The target is an FR47-like protein from the bacterium Leptospira, and the sequence here may cover just one domain of it. The binding site spans strands, helices and loops, mixing hydrophobic side chains with several positively charged ones.

Target sequence: MKFTIEKVTDKNLDTLVSLFGEYRKFYEKAPQPENEKQFIGERYKKQDSYICVAITESSQVIGFAQCYFTFSSLSMCNVLVLNDLYVNPDYRNMKVGKEIIHHVIEYCRKNDFKGITLETAESNSVARKIYENLGFTKDDSYLHYYLVVS

The starting design is a 76-residue minibinder: MPESLLRELFEEFRRAYYSAEDGIEAALAYAEEQGLSDNDLAALMGFVLDMADELGDPDIDAAAMEVIDDYGLYRN

A model of the two together, with the target as the first chain:
């Protein structure tokens, strides 16, 4: 079975929303179909993220990545945040995840992004190994702080 | 999965690899035979990767990566 990776379009937005729901369920989040649709719809309408999808010949969305845009002030450049990555586990032996990441790297090269940053749980040994094999390096030079304001 | 079970399954995974002429195929077959959920399989593969690093065993590391790629255990 063959697939291609492309920027999300109007035609595959509904199926992307379904896969986003599976992604959230995989992380044990309660299903929220209305909020999931609204969130992805706003990202798409505003174009304030880059979303790419892996699509089979039968037009089934089998994986996606969502990237956010940021900057490095000291390097004065664009940086991409690889925020979401998910592959439908029913599609085996296809290297879908690896191909999605390669697509994101290529997108960065074509659009003058200096690099890609991401966060993954310390306990997620699989993700850590995947990214290290691809040339990502751990950066623990800084503390990360969060404040709840709502 | 409790660590004692992860350690047991790791030793069996490693034994399958080293007992066969084609260790990668044996490791893939072992993983398939366990019938683990994707979450449990990811946990096991993460444990295998941690152990491979600790032991300095690149062959077991490669075997775990083949299972990860085969099952599409890419998640962030």
């Amino acid at each position: 079975m063959k697939f291609t990776i492309e920027k999300v379009t109007d035609k595959n937005l509904d199926t992307l929303v379904s896969l986003f729901g599976e992604y959230r369920k995989f992380y044990e989040k309660a299903p929220q179909p209305e909020n999931e649709k609204q969130f992805i719809g706003e990202r798409y309408k505003k174009q304030d993220s880059y979303i790419c999808v892996a699509i089979t010949e039968s037009s089934q969305v089998i994986g996606f990545a969502q990237c956010y845009f940021t900057f490095s002030s000291l390097s004065m450049c664009n940086v991409l945040v690889l925020n979401d990555l998910y592959v439908n586990p029913d599609y085996r032996n296809m290297k879908v995840g690896k191909e999605i990441i390669h697509h994101v790297i290529e997108y960065c090269r074509k659009n003058d992004f200096k690099g890609i940053t991401l966060e993954t749980a310390e306990s997620n040994s699989v993700a850590r190994k995947i990214y290290e094999n691809l040339g990502f390096t751990k950066d623990d030079s800084y503390l990360h702080y969060y404040l709840v304001v709502s | 999965m409790p660590e004692s079970l992860l350690r047991e399954l790791f030793e069996e995974f490693r034994r399958a690899y080293y007992s066969a002429e084609d260790g990668i195929e044996a490791a893939l077959a072992y993983a398939e035979e366990q019938g683990l959920s994707d979450n449990d399989l990811a946990a096991l593969m993460g444990f295998v990767l941690d152990m491979a690093d600790e032991l300095g065993d690149p062959d077991i590391d490669a075997a775990a990566m083949e299972v990860i790629d085969d099952y599409g255990l890419y998640r962030n």

On the target, the site takes in the strand from L82 to V87, the aromatic pair F26 and Y27, a helix carrying V126, I130 and Y131, and the basic residues R92, K95, K98 and K129. The binder faces them mainly with its third and fourth helices and its C-terminal tail.

Every structure and effect on binding below is a computed estimate, not a measurement. Each candidate in this ranked series is built on the running best and compared with it.

## Candidate 1

Problem: Rate D to F at position 38 plus N to I at position 76: helps, hurts, or neutral? Binder D38, in helix 3, rests against target P89. Binder N76 ends the tail, hydrogen bonding with target Y27, L82 and L85 and touching Y131.

Solution: Helps, by prediction, and both replacements enter the running best. F38 keeps the proline contact, while I76 nestles against target L82, D84, L85 and Y131, its backbone bonding to Y27 and N124. Nonpolar side chains probably suit these surfaces, though this pair cannot apportion the credit.

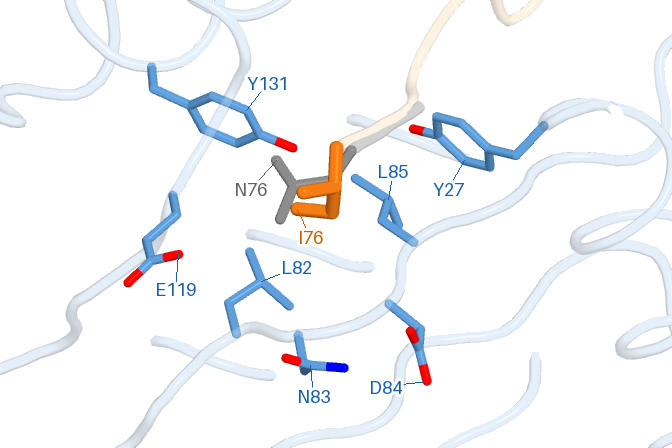
N to I at position 76, with the old side chain gray, the new one orange, and target residues including L82, L85 and Y131 blue. The close-ups each come from a single predicted structure, whose polar contacts are dashed; the description keeps to bonds found in a majority of the models.

## Candidate 2

Problem: Assess whether E to Q at position 66 damages binding. Binder E66, in helix 4, forms a salt bridge with target K95.

Solution: It does; predicted binding suffers, so E66 stays. Glutamine only grazes the lysine, and binder D69 stops packing against it. The lost negative charge is the likely cause.

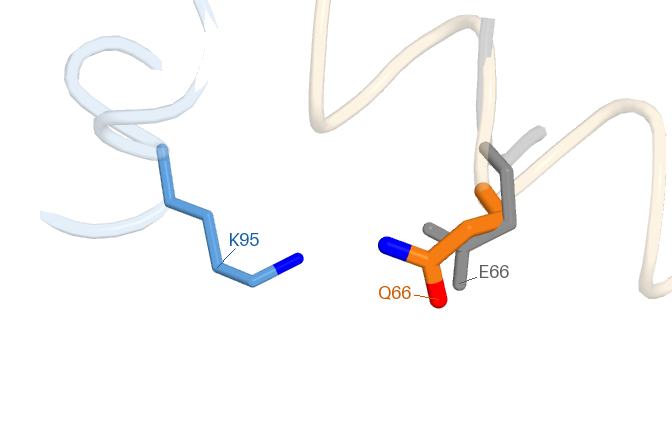
E to Q at position 66, beside target K95.

## Candidate 3

Problem: Does R to G at position 75 with I to K at position 76 do anything to binding? In the tail, binder R75 lies against target F26 and Y86 and bonds to the V87 backbone, while binder I76 contacts the target's strand.

Solution: Yes, it greatly weakens predicted binding, and neither is kept. No reliable binding pose emerges. Putting a charge among leucines and loosening the tail with glycine could both contribute.

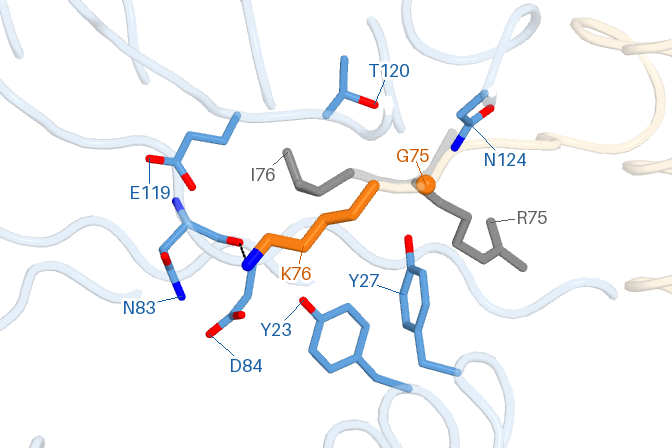
R to G at position 75 and I to K at position 76, near target Y27, D84 and E119.

## Candidate 4

Problem: Does Y to R at position 74 reduce affinity? This tail tyrosine sits among target L85, G97, K98, I101 and I130.

Solution: Yes, predicted affinity falls sharply, and Y74 stays. The binder can no longer be placed with confidence. Arginine presumably fits poorly in a largely hydrophobic pocket bordered by a lysine.

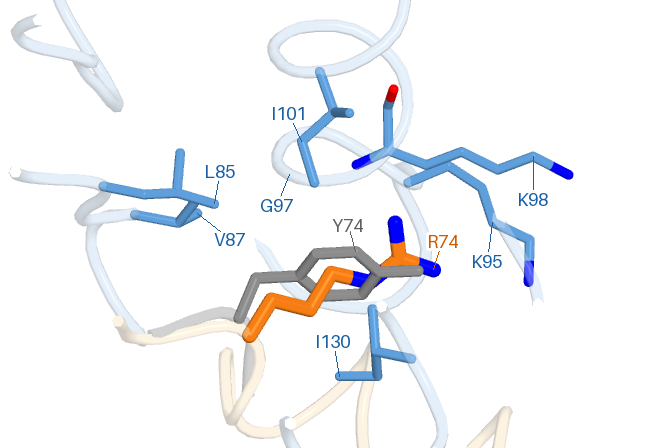
Y to R at position 74, among target L85, K98, I101 and I130.

## Candidate 5

Problem: Rate M to T at position 65: helps, hurts, or neutral? Binder M65, in helix 4, leans on target K129.

Solution: Hurts badly in the prediction, so methionine remains. Threonine makes no consistent contact with the target. It is probably too short to reach, and its branched shape is less suited to a helix.

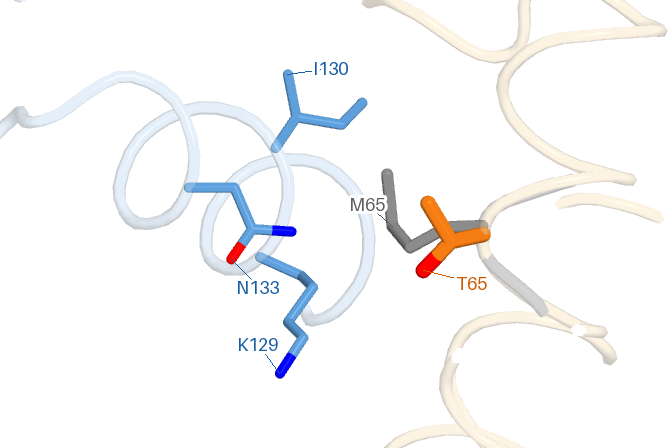
M to T at position 65, near target K129, I130 and N133.

## Candidate 6

Problem: Assess whether R to M at position 75 damages binding. The binder's arginine touches target F26 and Y86 and bonds to the V87 backbone.

Solution: It doesn't; predicted binding is about the same, and the running best keeps R75. Methionine loses the hydrogen bond but holds both aromatic contacts. Binder F38 also reaches target Y86, and binder N39 bonds to the backbone of target F26. A long side chain may matter more here than charge.

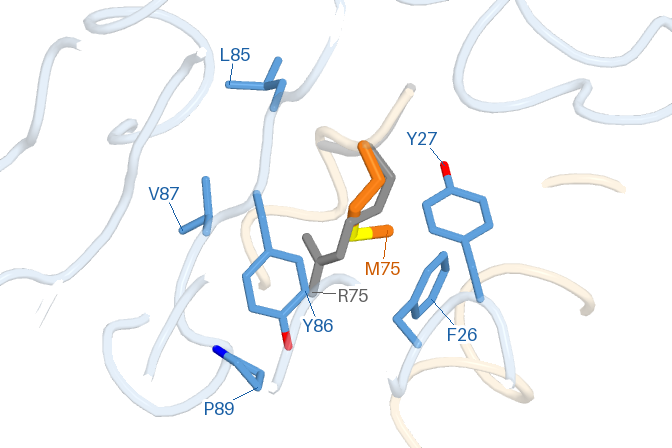
R to M at position 75, beside target F26, Y86 and V87.

## Candidate 7

Problem: Does E to K at position 66 do anything to binding at all? The binder's glutamate pairs with target K95.

Solution: Yes, computed binding is much weaker, and the replacement is dropped. The pose is uncertain, but repulsion between the two lysines would explain a heavier penalty than neutral glutamine brings.

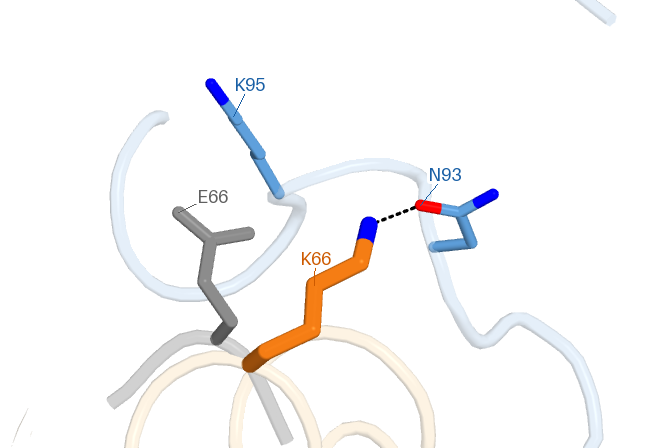
E to K at position 66, near target N93 and K95.

## Candidate 8

Problem: Does G to Q at position 46 reduce affinity? Binder G46, in helix 3, only brushes target S125 and V126.

Solution: Yes, modelled affinity drops steeply, so glycine stays. There is no dependable pose to inspect. Glycine may let the two helices approach so closely that a larger side chain has no room.

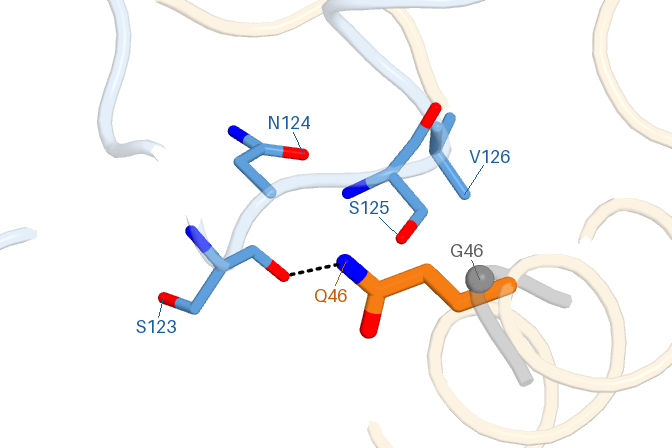
G to Q at position 46, facing target N124, S125 and V126.

## Candidate 9

Problem: Rate D to R at position 50 plus Y to G at position 74: helps, hurts, or neutral? Binder D50, in helix 3, hydrogen bonds to target S125, and binder Y74 occupies the pocket around target I101.

Solution: Hurts severely, as computed, and both are discarded. The binder's placement becomes unclear. Emptying the tyrosine pocket is a plausible cause, but the arginine may share the blame.

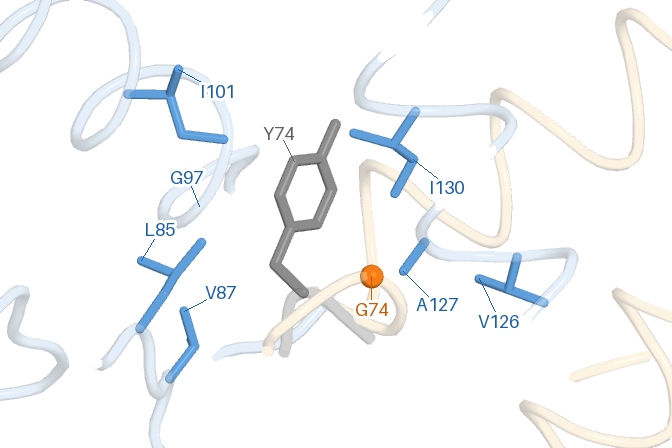
Y to G at position 74, among target L85, I101 and I130.

## Candidate 10

Problem: Assess whether F to P at position 38 damages binding. The binder's phenylalanine rests on target P89.

Solution: It doesn't; predicted binding improves, and P38 joins the running best. Proline touches the same target residue, while binder E66 and D69 lose their salt bridges to target K95, which therefore seem dispensable here. The contacts don't explain the gain, though proline often suits the start of a helix.

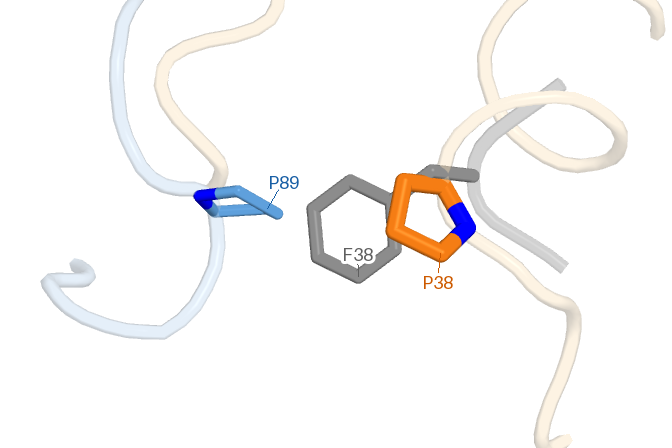
F to P at position 38, beside target P89.

## Candidate 11

Problem: Does Y to E at position 71 do anything to binding? Binder Y71, in helix 4, both lies against target R92 and hydrogen bonds to it.

Solution: Yes, it is predicted to weaken binding greatly, so Y71 stays. No trustworthy pose results. The arginine seems to need a broad ring to rest on more than another negative partner.

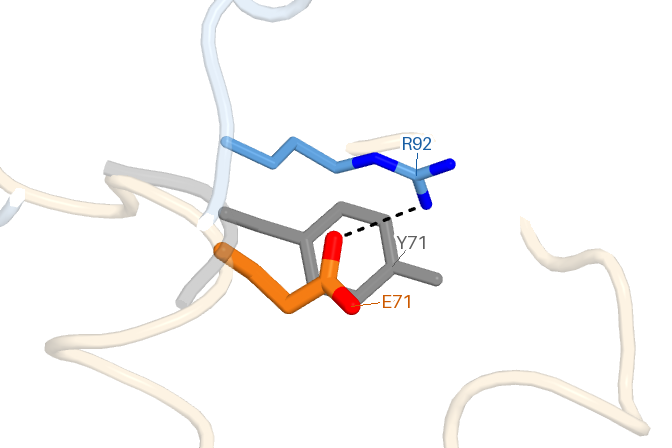
Y to E at position 71, beside target R92.

## Candidate 12

Problem: Does I to Q at position 76 reduce affinity? The binder's last residue contacts target L82, D84, L85 and Y131.

Solution: Yes, expected affinity is far lower, and isoleucine remains. Q76 hydrogen bonds with target Y27, L82, L85 and Y131 but packs against L82 alone, and the backbone of binder R75 loses its bond to target Y131. Polar contacts apparently cannot replace hydrophobic burial here.

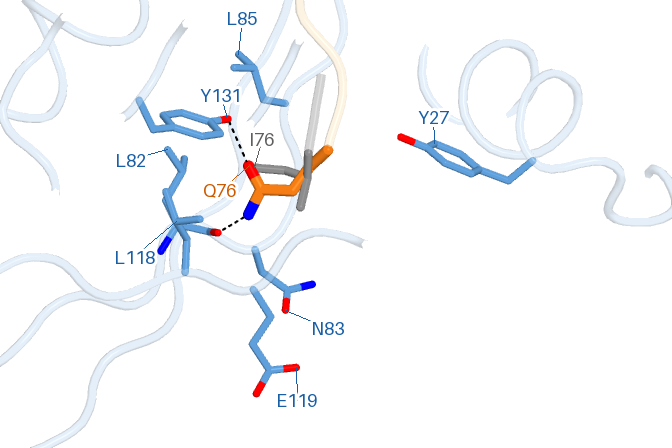
I to Q at position 76, among target Y27, L82, L85 and Y131.

## Candidate 13

Problem: Rate D to E at position 70: helps, hurts, or neutral? Binder D70, in helix 4, forms a salt bridge with target R92 and hydrogen bonds with N93.

Solution: Hurts, in the prediction, so aspartate stays. Glutamate still touches target N93 and keeps the bond between backbones, but loses the salt bridge and the side-chain hydrogen bond. Its extra carbon probably carries the charge out of position.

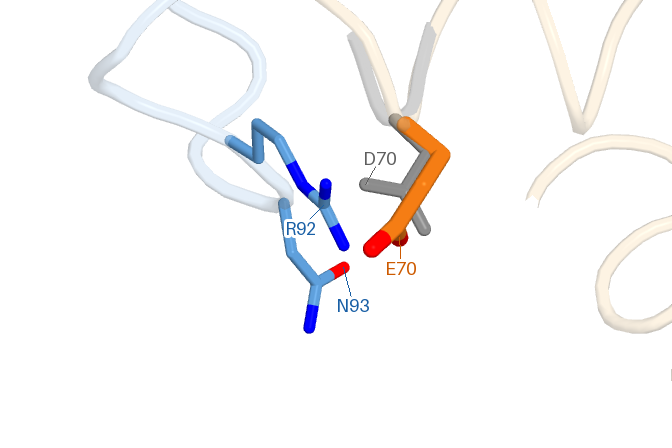
D to E at position 70, beside target R92 and N93.

## Candidate 14

Problem: Assess whether A to Y at position 42 damages binding. Binder A42, in helix 3, makes only glancing contact with target V126.

Solution: It doesn't; predicted binding improves greatly, and Y42 is carried forward. The tyrosine spans target F26, N124 and V126 and hydrogen bonds to N124. Binder R75 gains a bond to target V87, while binder N39 and D70 give up some contact. Filling unused space with a large, polar-tipped ring likely outweighs those losses.

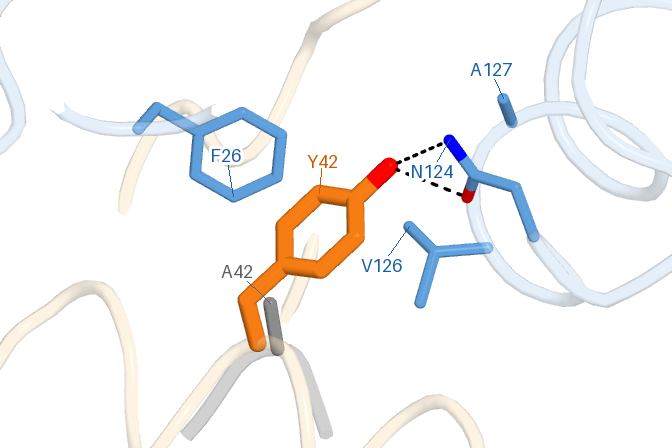
A to Y at position 42, among target F26, N124 and V126.

## Candidate 15

Problem: Does Y to V at position 42 with L to D at position 49 do anything to binding? Binder Y42 contacts target F26, N124 and V126, and binder L49, further along helix 3, meets target V126 and K129.

Solution: Yes, modelled binding is far weaker, and neither is kept. The pose shifts. V42 reaches only target N124, and although D49 pairs with target K129, the binder loses its bonds to target S125 and K98. Reduced hydrophobic packing at either position could be responsible.

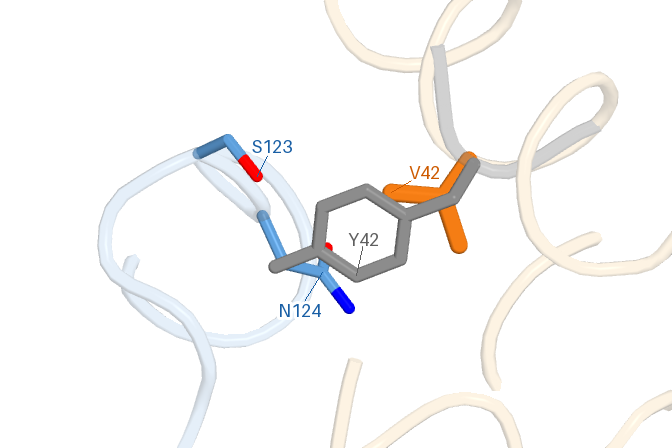
Y to V at position 42, near target S123 and N124, with the old binder laid onto the new pose.

## Candidate 16

Problem: Does R to G at position 75, on its own, reduce affinity? The binder's arginine engages target F26, Y86 and V87, and its backbone bonds to Y131.

Solution: Yes, predicted affinity falls, so R75 stays. Glycine keeps only the backbone bond, while binder P38 and N39 pick up contact with target F26. Since methionine is tolerated, lost packing is the likelier cause. The penalty is milder than in candidate 3, hinting that the lysine there also hurts, though the backgrounds differ.

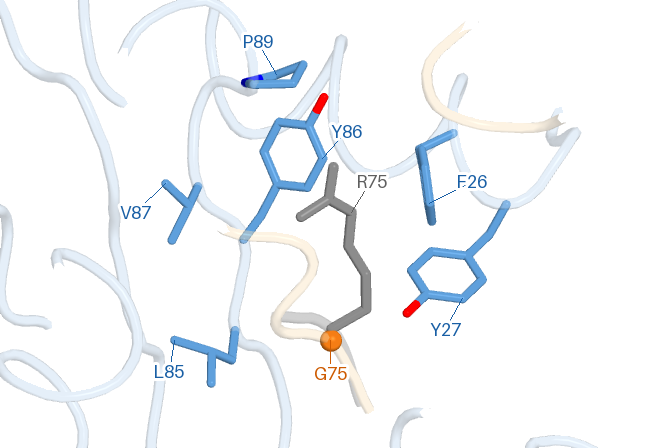
R to G at position 75, beside target F26, Y86 and V87.

## Candidate 17

Problem: Rate D to K at position 70 plus L to Q at position 73: helps, hurts, or neutral? Binder D70 holds target R92 and N93, while L73, in the binder's tail, skims target V126 and I130.

Solution: Hurts heavily, by prediction, and both are dropped. Q73 bonds to the backbone of target V87 and touches P89, but K70 hardly meets the target. Binder E32 and Y71 also lose their bonds to target R92. Charge reversal beside that arginine is a likely factor, though it is not isolated here.

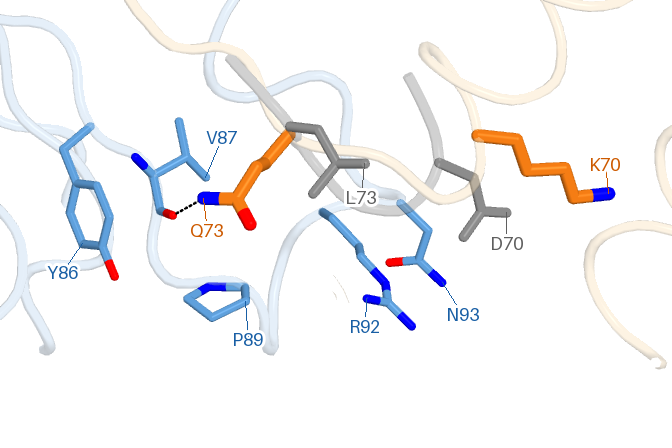
D to K at position 70 and L to Q at position 73, near target V87, P89, R92 and N93.

## Candidate 18

Problem: Assess whether Y to D at position 71 with I to V at position 76 damages binding. Binder Y71 lies against target R92, and binder I76 against target L82, D84, L85 and Y131.

Solution: It does; computed binding suffers badly, leaving the running best unchanged. D71 forms a salt bridge with target R92, but binder D70 loses its own. V76 keeps the strand contacts yet misses target Y131 and N124. Either smaller side chain may be costly.

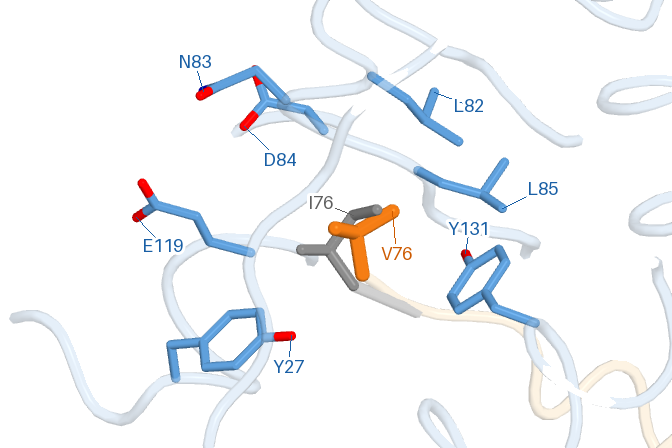
I to V at position 76, among target L82, D84, L85 and Y131.

## Candidate 19

Problem: Does P to L at position 38 with I to L at position 76 do anything to binding at all? Binder P38 touches target P89, and binder I76 sits against the target's strand and Y131.

Solution: Not really; the pair is predicted to be neutral and is not adopted. L38 adds contact with target F26 and Y86, and L76 with target N83, L118 and T120. The wider contact brings no clear gain, and opposing effects could be cancelling out.

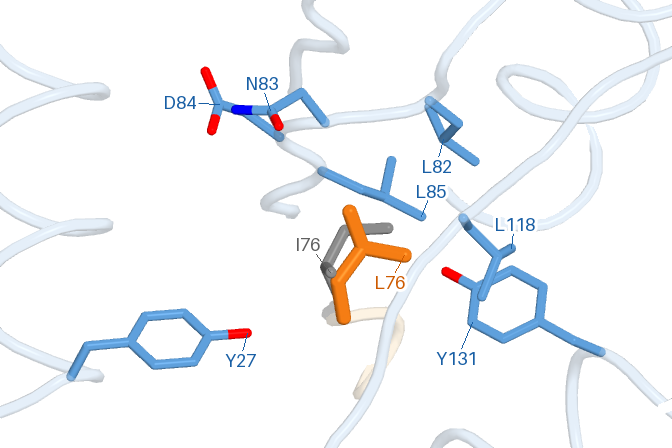
I to L at position 76, among target L82, L85, L118 and Y131.

## What this target wants

The overall best is candidate 14, which has a confidently modelled interface and is predicted to bind far better than the start. It carries D to P at position 38, A to Y at position 42 and N to I at position 76.

Final sequence: MPESLLRELFEEFRRAYYSAEDGIEAALAYAEEQGLSPNDLYALMGFVLDMADELGDPDIDAAAMEVIDDYGLYRI

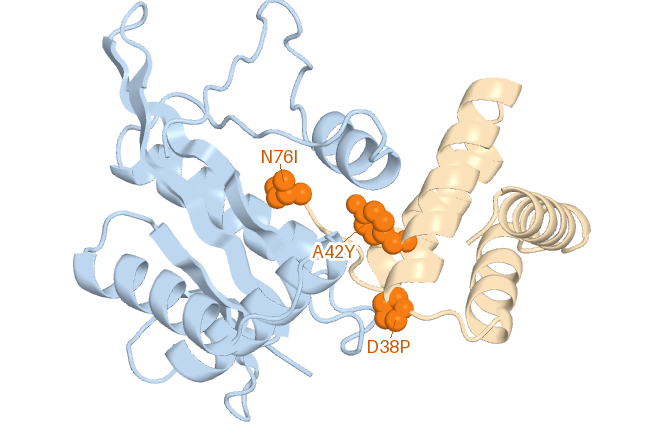
The whole final complex, with the target pale blue, the binder pale orange and side chains that differ from the start as orange spheres.

The predictions favor a binder tail that packs closely: tyrosine at 74 in the pocket by target I101, a long arginine or methionine at 75 across target F26 and Y86, and isoleucine, or perhaps leucine, at 76 against the strand. On helix 3 they favor proline at 38, tyrosine at 42, glycine at 46 and probably leucine at 49. On helix 4 they favor methionine at 65 for target K129, glutamate at 66, and aspartate at 70 with tyrosine at 71 around target R92.

They argue against polar side chains at binder position 76, positive charge at 66, 74 and probably 70, added bulk at 46, and shortening 65 or 75. Above all, they disfavor trading a well-packed side chain for an extra hydrogen bond or salt bridge.